# Fitting a nanobody to a DUF6314 protein

A tyrosine sits on a loop of the DUF6314 domain-containing protein from Pseudonocardiaceae, just where that loop becomes a strand. Nearby, leucines and isoleucines offer an oily surface, accompanied by polar and charged residues. This was the site for a 114-residue nanobody.

Target sequence: MQYWPVPDLAAYFGGAWRLDREIRTADGDPAGEVTGTATFTEAGGVLVYHEEGELRLGGYTGPVTRTLHYRPAGPGRAAVHFDHGGFFHDLDLRTGHWTADHPCRADFYRGEYCVTGAARWRQEWAVRGPAKDHVIVSRFTR

Starting nanobody: DVQLQESGGGLVQAGGSLRLSCAASGSIDSFFIVGWWRQAPGKEREFVARIYFMGQILLADSVKGRFTISIDSAENTLALQMNRLKPEDTAVYYCFAVNKKLYWGQGTQVTVSS

Structure prediction before any mutation:
Amino acid sequence: MQYWPVPDLAAYFGGAWRLDREIRTADGDPAGEVTGTATFTEAGGVLVYHEEGELRLGGYTGPVTRTLHYRPAGPGRAAVHFDHGGFFHDLDLRTGHWTADHPCRADFYRGEYCVTGAARWRQEWAVRGPAKDHVIVSRFTR
Amino acid sequence: DVQLQESGGGLVQAGGSLRLSCAASGSIDSFFIVGWWRQAPGKEREFVARIYFMGQILLADSVKGRFTISIDSAENTLALQMNRLKPEDTAVYYCFAVNKKLYWGQGTQVTVSS
Repeated sequence: MQYWPVPDLAAYFGGAWRLDREIRTADGDPAGEVTGTATFTEAGGVLVYHEEGELRLGGYTGPVTRTLHYRPAGPGRAAVHFDHGGFFHDLDLRTGHWTADHPCRADFYRGEYCVTGAARWRQEWAVRGPAKDHVIVSRFTR
Repeated sequence: DVQLQESGGGLVQAGGSLRLSCAASGSIDSFFIVGWWRQAPGKEREFVARIYFMGQILLADSVKGRFTISIDSAENTLALQMNRLKPEDTAVYYCFAVNKKLYWGQGTQVTVSS
């Protein structure tokens, strides 16, 4: 797999992206999807990520929205925080690929970033825990 | 095959508080979404609140600042804390949960008197 290096996060991510998200069970079976948009906007030295979309899952349909703050930490690097300020994960996309961990109560979330072109990247988040069976893949294009 | 059972409903005066609980027959943490809807007499059901992937919360505008949704993993329950209740909050409150399928509870009545 050849990745697209991202030494300047603002230059690569800034602006609007199409969001296509797939939700799968641990067995790999499709369970749901999200379609929508995501934006990165520079504000006060921070990249503000905001997504809006429509979730369809098991007969449920409804809006989803999420805001994250990517706080720069050097070329290609950031500390990613939730909107309320809590730390989420670190990020280093100088090679265009990154794995991150986020412990949350009894569960463990493992994330993967893959940048695969000038206007194409994805994230995957797997949940590990006694009751876990979720994998969520988010694809971003423009 | 998943059963959801609400509790904690009742009669309360305006300005008061109630805490609803929803017990699940399976693990509450196994669902992609857990949340609450409500339906007042003669009205369509209305979204109230939900928790989604990684604890992401959405509240209806009509309840923001007054209602709080949470999961208690140790008790295997979903909770809705309702503060500063208004007569307009009078409704049957339904717990719901989503995995591959959408599951509903049977509902619990909340009545707010003026």

All structures and binding outcomes here were computed rather than measured. Each design was built on, and compared with, the best so far, called the reference. Edits always refer to the binder, whose binding loops are CDR1, CDR2 and CDR3. Numbering is sequential along each chain and follows no antibody scheme.

## 1. I33V/V98L

I33 in CDR1 touched target L55 and the tyrosine, Y60, while V98 in CDR3 touched target L57 and Y60. Predicted binding after these edits was far weaker. No reliable pose emerged, so contacts could not explain why such conservative swaps cost so much.

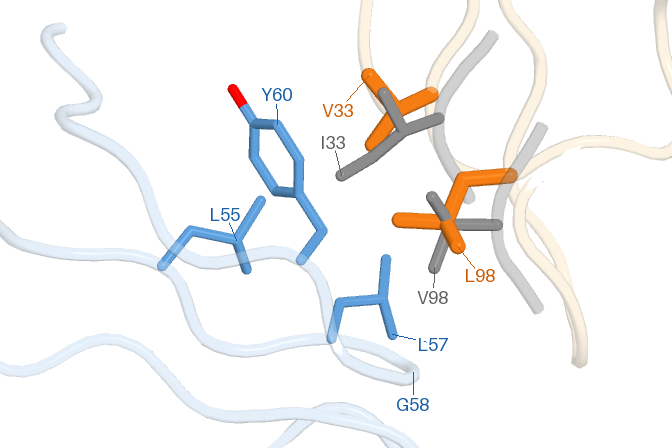
I33V and V98L beside target L55, L57 and Y60, with old side chains gray, new ones orange and target residues blue. In every panel, a dashed line is a polar contact in that particular model; only those that persist from model to model count as bonds in the text.

## 2. F32L/I33L/L102Q

In CDR1, F32 lay against target I23, A31, L57 and H134, and I33 against target L55 and Y60. L102 in CDR3 touched target G59 and made a backbone hydrogen bond with target G58. The edits presumably made the binder far superior, and this became the reference.

Binder L32 kept target L57 and H134, L33 traded target L55 for L57, and Q102 hydrogen-bonded to the target's G59 backbone. The leucines may have fitted better around target L57, but no edit was isolated.

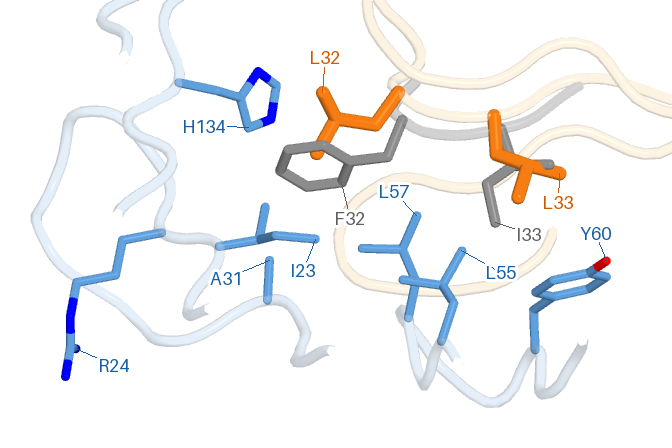
F32L and I33L among target I23, L55, L57, Y60 and H134.

## 3. L32R

Binder L32 rested on target L57 and H134. According to the structural model, arginine greatly decreased binding. The pose became uncertain, plausibly because a long, charged side chain suited this largely oily spot poorly.

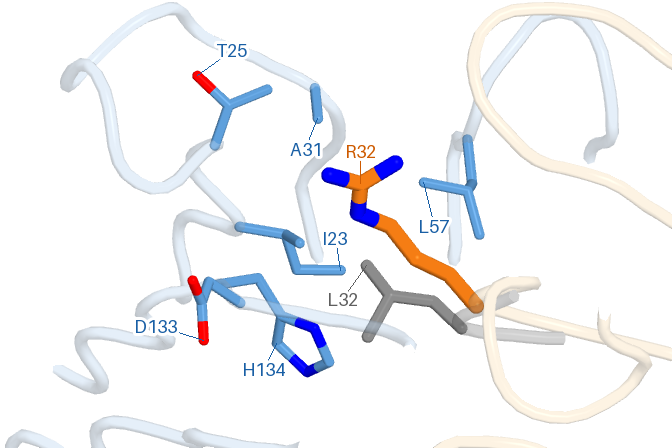
L32R near target I23, L57 and H134.

## 4. R50V/F96D

R50 in CDR2 hydrogen-bonded to the target's P63 backbone, and F96 in CDR3 leaned on target Y60. Modelled binding afterwards was far weaker. Both replacements only grazed that tyrosine, and the hydrogen bonds from binder R50 and Q102 vanished. Losing either a polar anchor or aromatic packing could account for it.

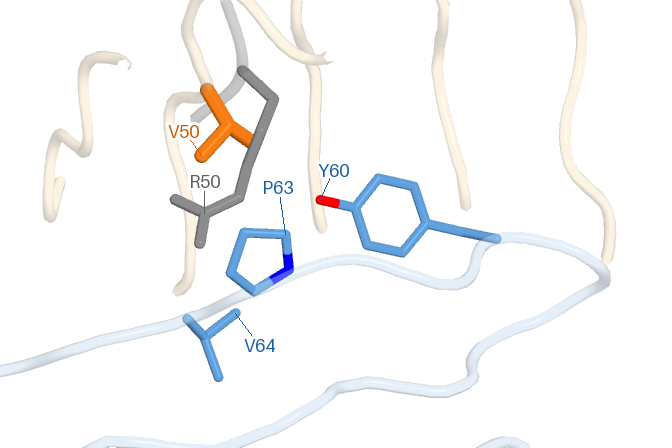
R50V beside target Y60, P63 and V64.

## 5. S30A/G55D/L58R

S30 in CDR1 touched target A131. In CDR2, G55 had no lasting partner and L58 touched target P63. The edits presumably left binding on par with the reference, which was retained.

Binder D55 gained a salt bridge to target R66 and contact with target F82, while R58 stayed on the proline. However, binder D29 approached the like-charged target D107, A30 made only faint contacts, and L33 lost target L57. Gains and losses may have cancelled.

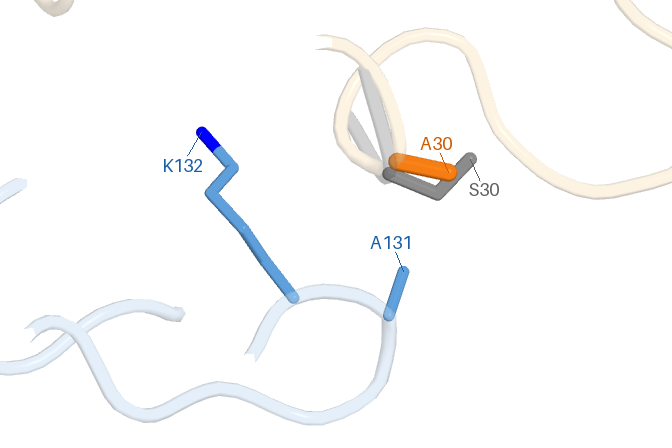
S30A near target A131 and K132.

## 6. S27P/L33I

In CDR1, S27 brushed target A131, and L33 sat against target L57 and Y60. In the model, these edits sharply decreased binding. Yet P27 settled onto target A131 and I33 added target L55, so the contacts did not explain the drop. Proline's rigidity or isoleucine's branching near the backbone may have strained the loop.

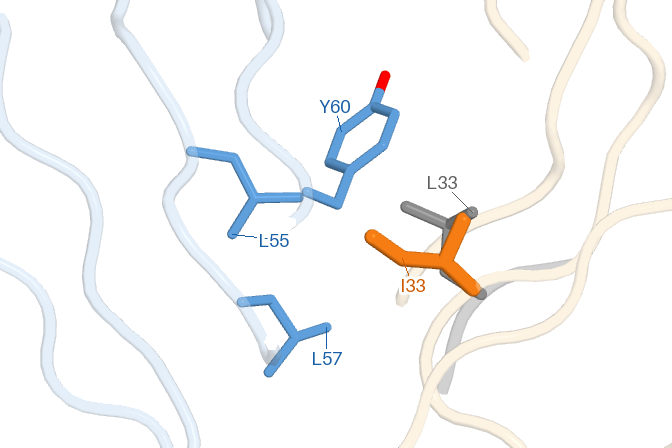
L33I against target L55, L57 and Y60.

## 7. F53W

F53 in CDR2 nestled among target Y109, W125, V127 and I136. Predicted binding with tryptophan was about the same, and the reference stood. The larger ring met the same four residues, apparently gaining nothing from its bulk.

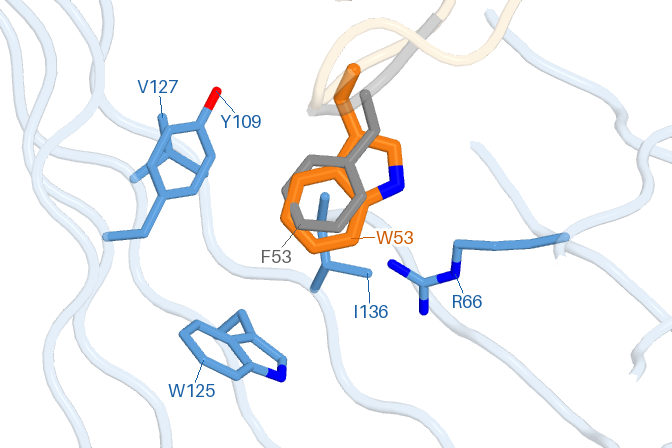
F53W among target Y109, W125, V127 and I136.

## 8. F53L

The same phenylalanine, with its four hydrophobic partners, became leucine. This presumably made the binder superior to the reference, and the edit was kept. L53 touched only target H134 and I136, and binder M54 lost target Y109. Leucine may have fitted more comfortably there, since extra contact was not the explanation.

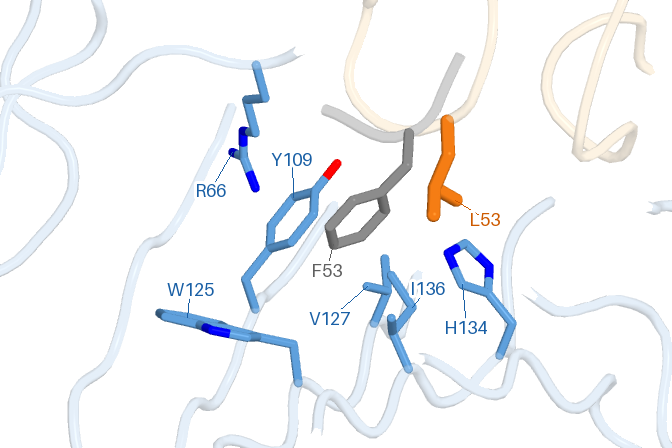
F53L with target Y109, W125, H134 and I136.

## 9. Q56N/L58R

In CDR2, Q56 skimmed target T65 and R66, and L58 rested on target P63. According to the model, the pair increased binding, giving a new reference.

N56 hydrogen-bonded to the target's T65 backbone, and R58 kept the proline contact. Elsewhere, the binder's D29 backbone bonded to target K132, Y52 reached target L57 and M54 regained target Y109, though binder L32 and R50 each lost an interaction. The shorter amide may have been better placed, but neither edit was tested alone.

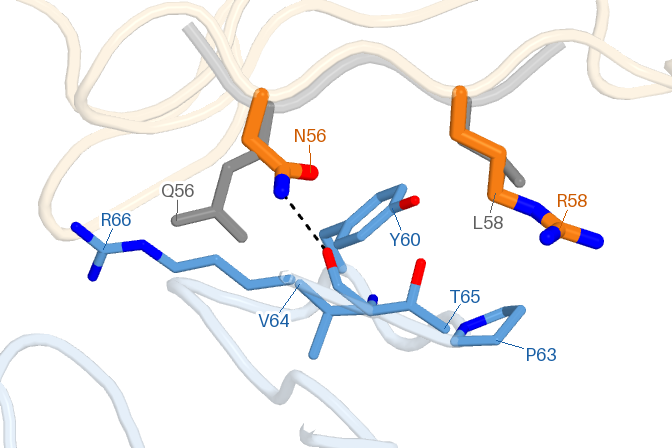
Q56N and L58R along target P63, V64, T65 and R66.

## 10. L53T

Binder L53 bridged target H134 and I136. Computed binding with threonine was weaker. T53 held only the isoleucine, and binder D29 lost its bond to target K132. Threonine was probably too short to span the patch.

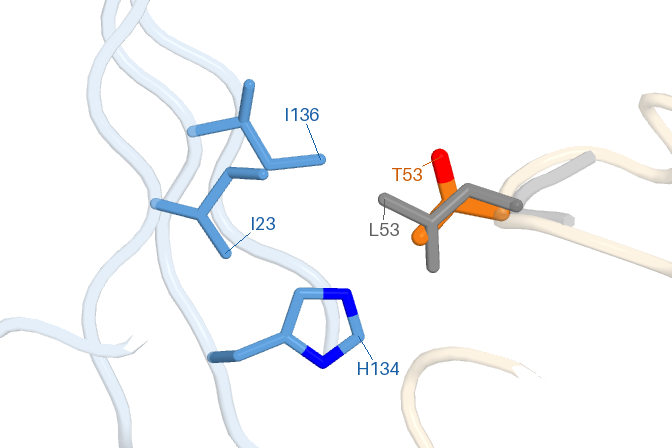
L53T near target I23, H134 and I136.

## 11. S30Q/R58G

Binder S30 touched target A131, and R58 lay on target P63. These edits presumably made the binder far inferior to the reference. Q30 scarcely reached the alanine, and the glycine had no steady partner. Binder L33 and Y52 also left target L57, and K100 left target T25, suggesting a wider shift that new contacts elsewhere did not repay.

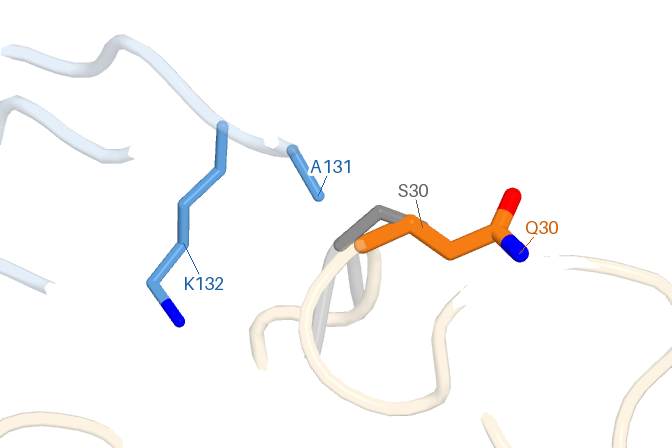
S30Q beside target A131 and K132.

## 12. S27T/Y52S/R58T

Binder S27 grazed target A131, Y52 in CDR2 covered target I23, L55, L57 and V64, and R58 touched target P63. The model indicated a large decrease in binding, with no dependable pose. Removing the broad tyrosine ring was a likely cause, though the other edits may have contributed.

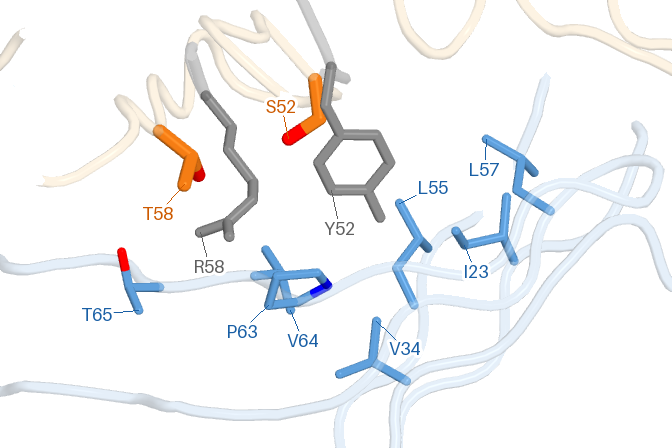
Y52S and R58T with target I23, L55, L57, P63 and V64.

## 13. V98L

Binder V98 sat against target L57 and G58. Predicted binding after this lone edit was far weaker. L98 touched target L57 and Y60, but binder L33 and Y52 lost target L57, and R50 lost its bond to target P63. One extra carbon seemingly displaced the neighbours, which may also have hurt design 1.

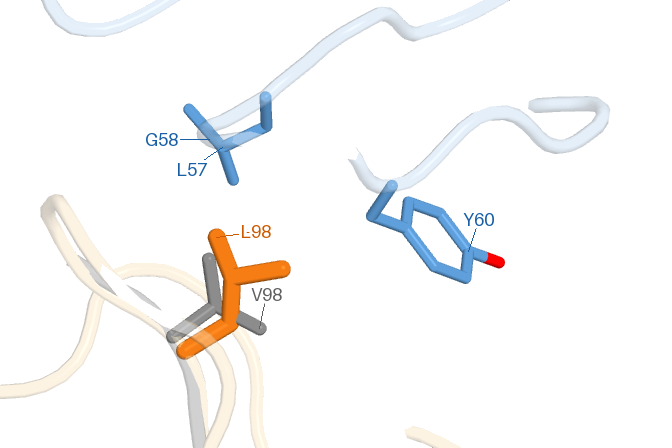
V98L against target L57, G58 and Y60.

## 14. S30G

Binder S30 rested on target A131. Glycine presumably left the binder on par with the reference, and was not adopted. G30 merely brushed target A131 and K132, suggesting the serine side chain contributed little.

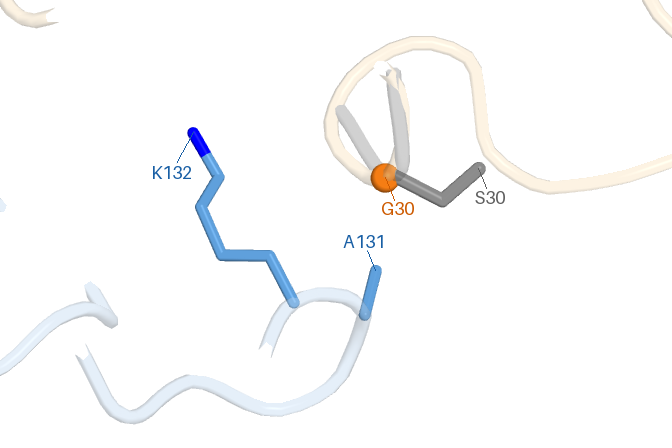
S30G next to target A131 and K132.

## 15. F31L/N56I/R58E

F31 in CDR1 had no stable target contact, N56 bonded to the target's T65 backbone, and R58 touched target P63. In the structural model, the trio greatly decreased binding.

I56 met target R66, and E58 hydrogen-bonded to target T65. Meanwhile binder Y52 lost target I23 and L57, and binder D29 lost target K132. The new polar bonds apparently could not compensate.

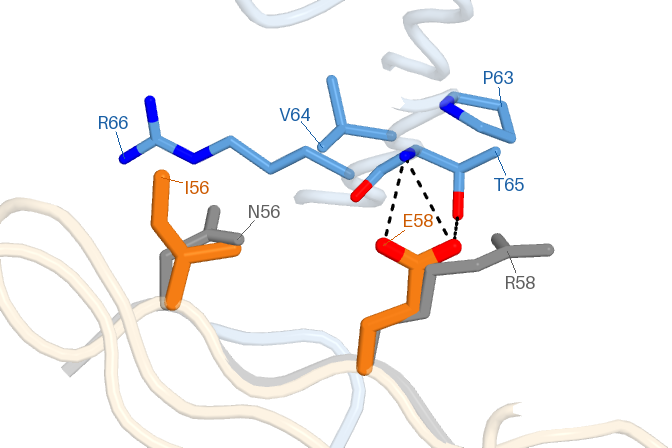
N56I and R58E by target P63, V64, T65 and R66, with the old binder laid onto the new pose.

## 16. S27D/L33I/L53Q

Binder S27 skimmed target A131, L33 touched target L57 and Y60, and L53 touched target H134 and I136. Expected binding after these edits was far weaker. All three positions kept their partners, and Q53 even hydrogen-bonded to the histidine. The cost may have been indirect, as binder Y52 lost target L57 and binder D29 lost target K132.

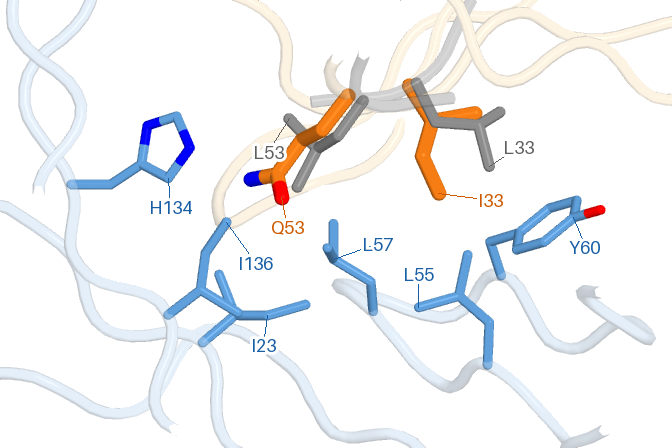
L33I and L53Q with target L57, Y60, H134 and I136.

## 17. L53V

Binder L53 again started against target H134 and I136. Valine presumably made the binder inferior to the reference. V53 kept only the histidine, binder M54 moved off target F88, and Y52 lost target L57. Since valine is oily yet fared like threonine, reach probably mattered more than polarity.

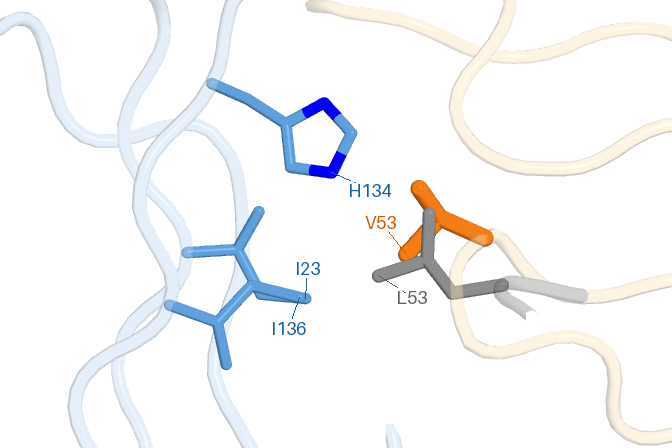
L53V beside target I23, H134 and I136.

## 18. L33N/N56Q/R58K

Binder L33 lay on target L57 and Y60, N56 bonded to target T65, and R58 touched target P63. According to the model, these edits decreased binding greatly and left no trustworthy pose. A polar asparagine on the oily patch was a plausible, unisolated cause.

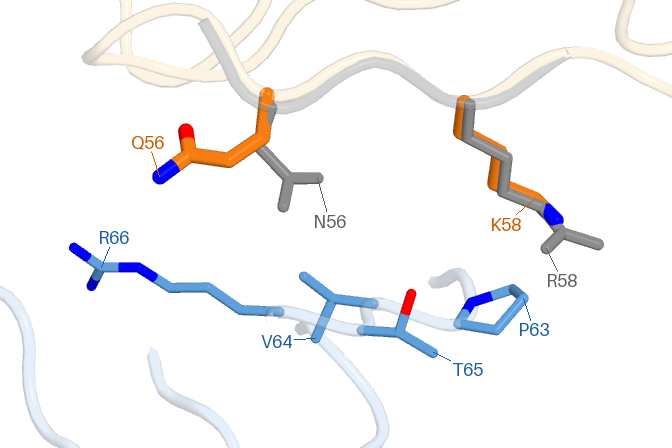
N56Q and R58K by target P63, V64, T65 and R66, with the variant laid onto the earlier design's pose.

## What this target wants

The best was design 9, carrying F32L/I33L/F53L/Q56N/L58R/L102Q. It was predicted to bind far better than the start, with a confidently modelled interface.

Final nanobody: DVQLQESGGGLVQAGGSLRLSCAASGSIDSFLLVGWWRQAPGKEREFVARIYLMGNIRLADSVKGRFTISIDSAENTLALQMNRLKPEDTAVYYCFAVNKKQYWGQGTQVTVSS

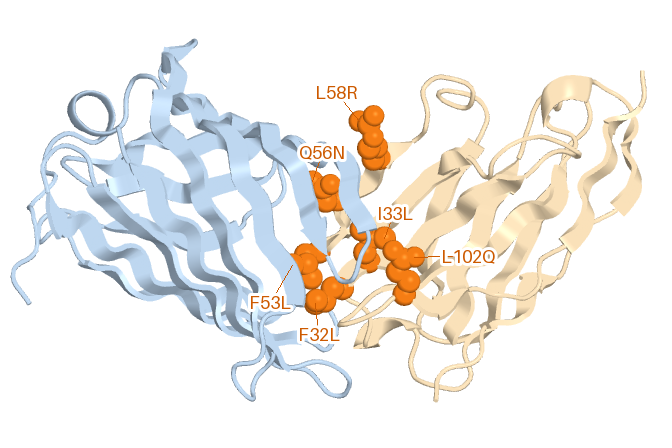
The final complex, with the target pale blue, the binder pale orange and the changed side chains as orange spheres.

The predictions favored closely fitted hydrophobic side chains around target L57 and Y60: the binder's L32, L33, Y52, F96 and V98. At binder position 53, leucine spanning target H134 and I136 beat both aromatic rings and shorter side chains, with M54 lying on target F88 and Y109.

Around this core, the favored design used binder R50, N56 and Q102 to hydrogen-bond to the target backbone. Binder R58 lay on target P63, and K100 paired with target D27 and D29. Binder position 30 tolerated small residues.

Single edits to the binder argued against arginine at 32, leucine at 98, and valine or threonine at 53. Combined edits suggested, less firmly, keeping leucine at 33, the rings at 52 and 96, and a substantial side chain at 58. New polar bonds brought no predicted gain when packing around target L57 slipped.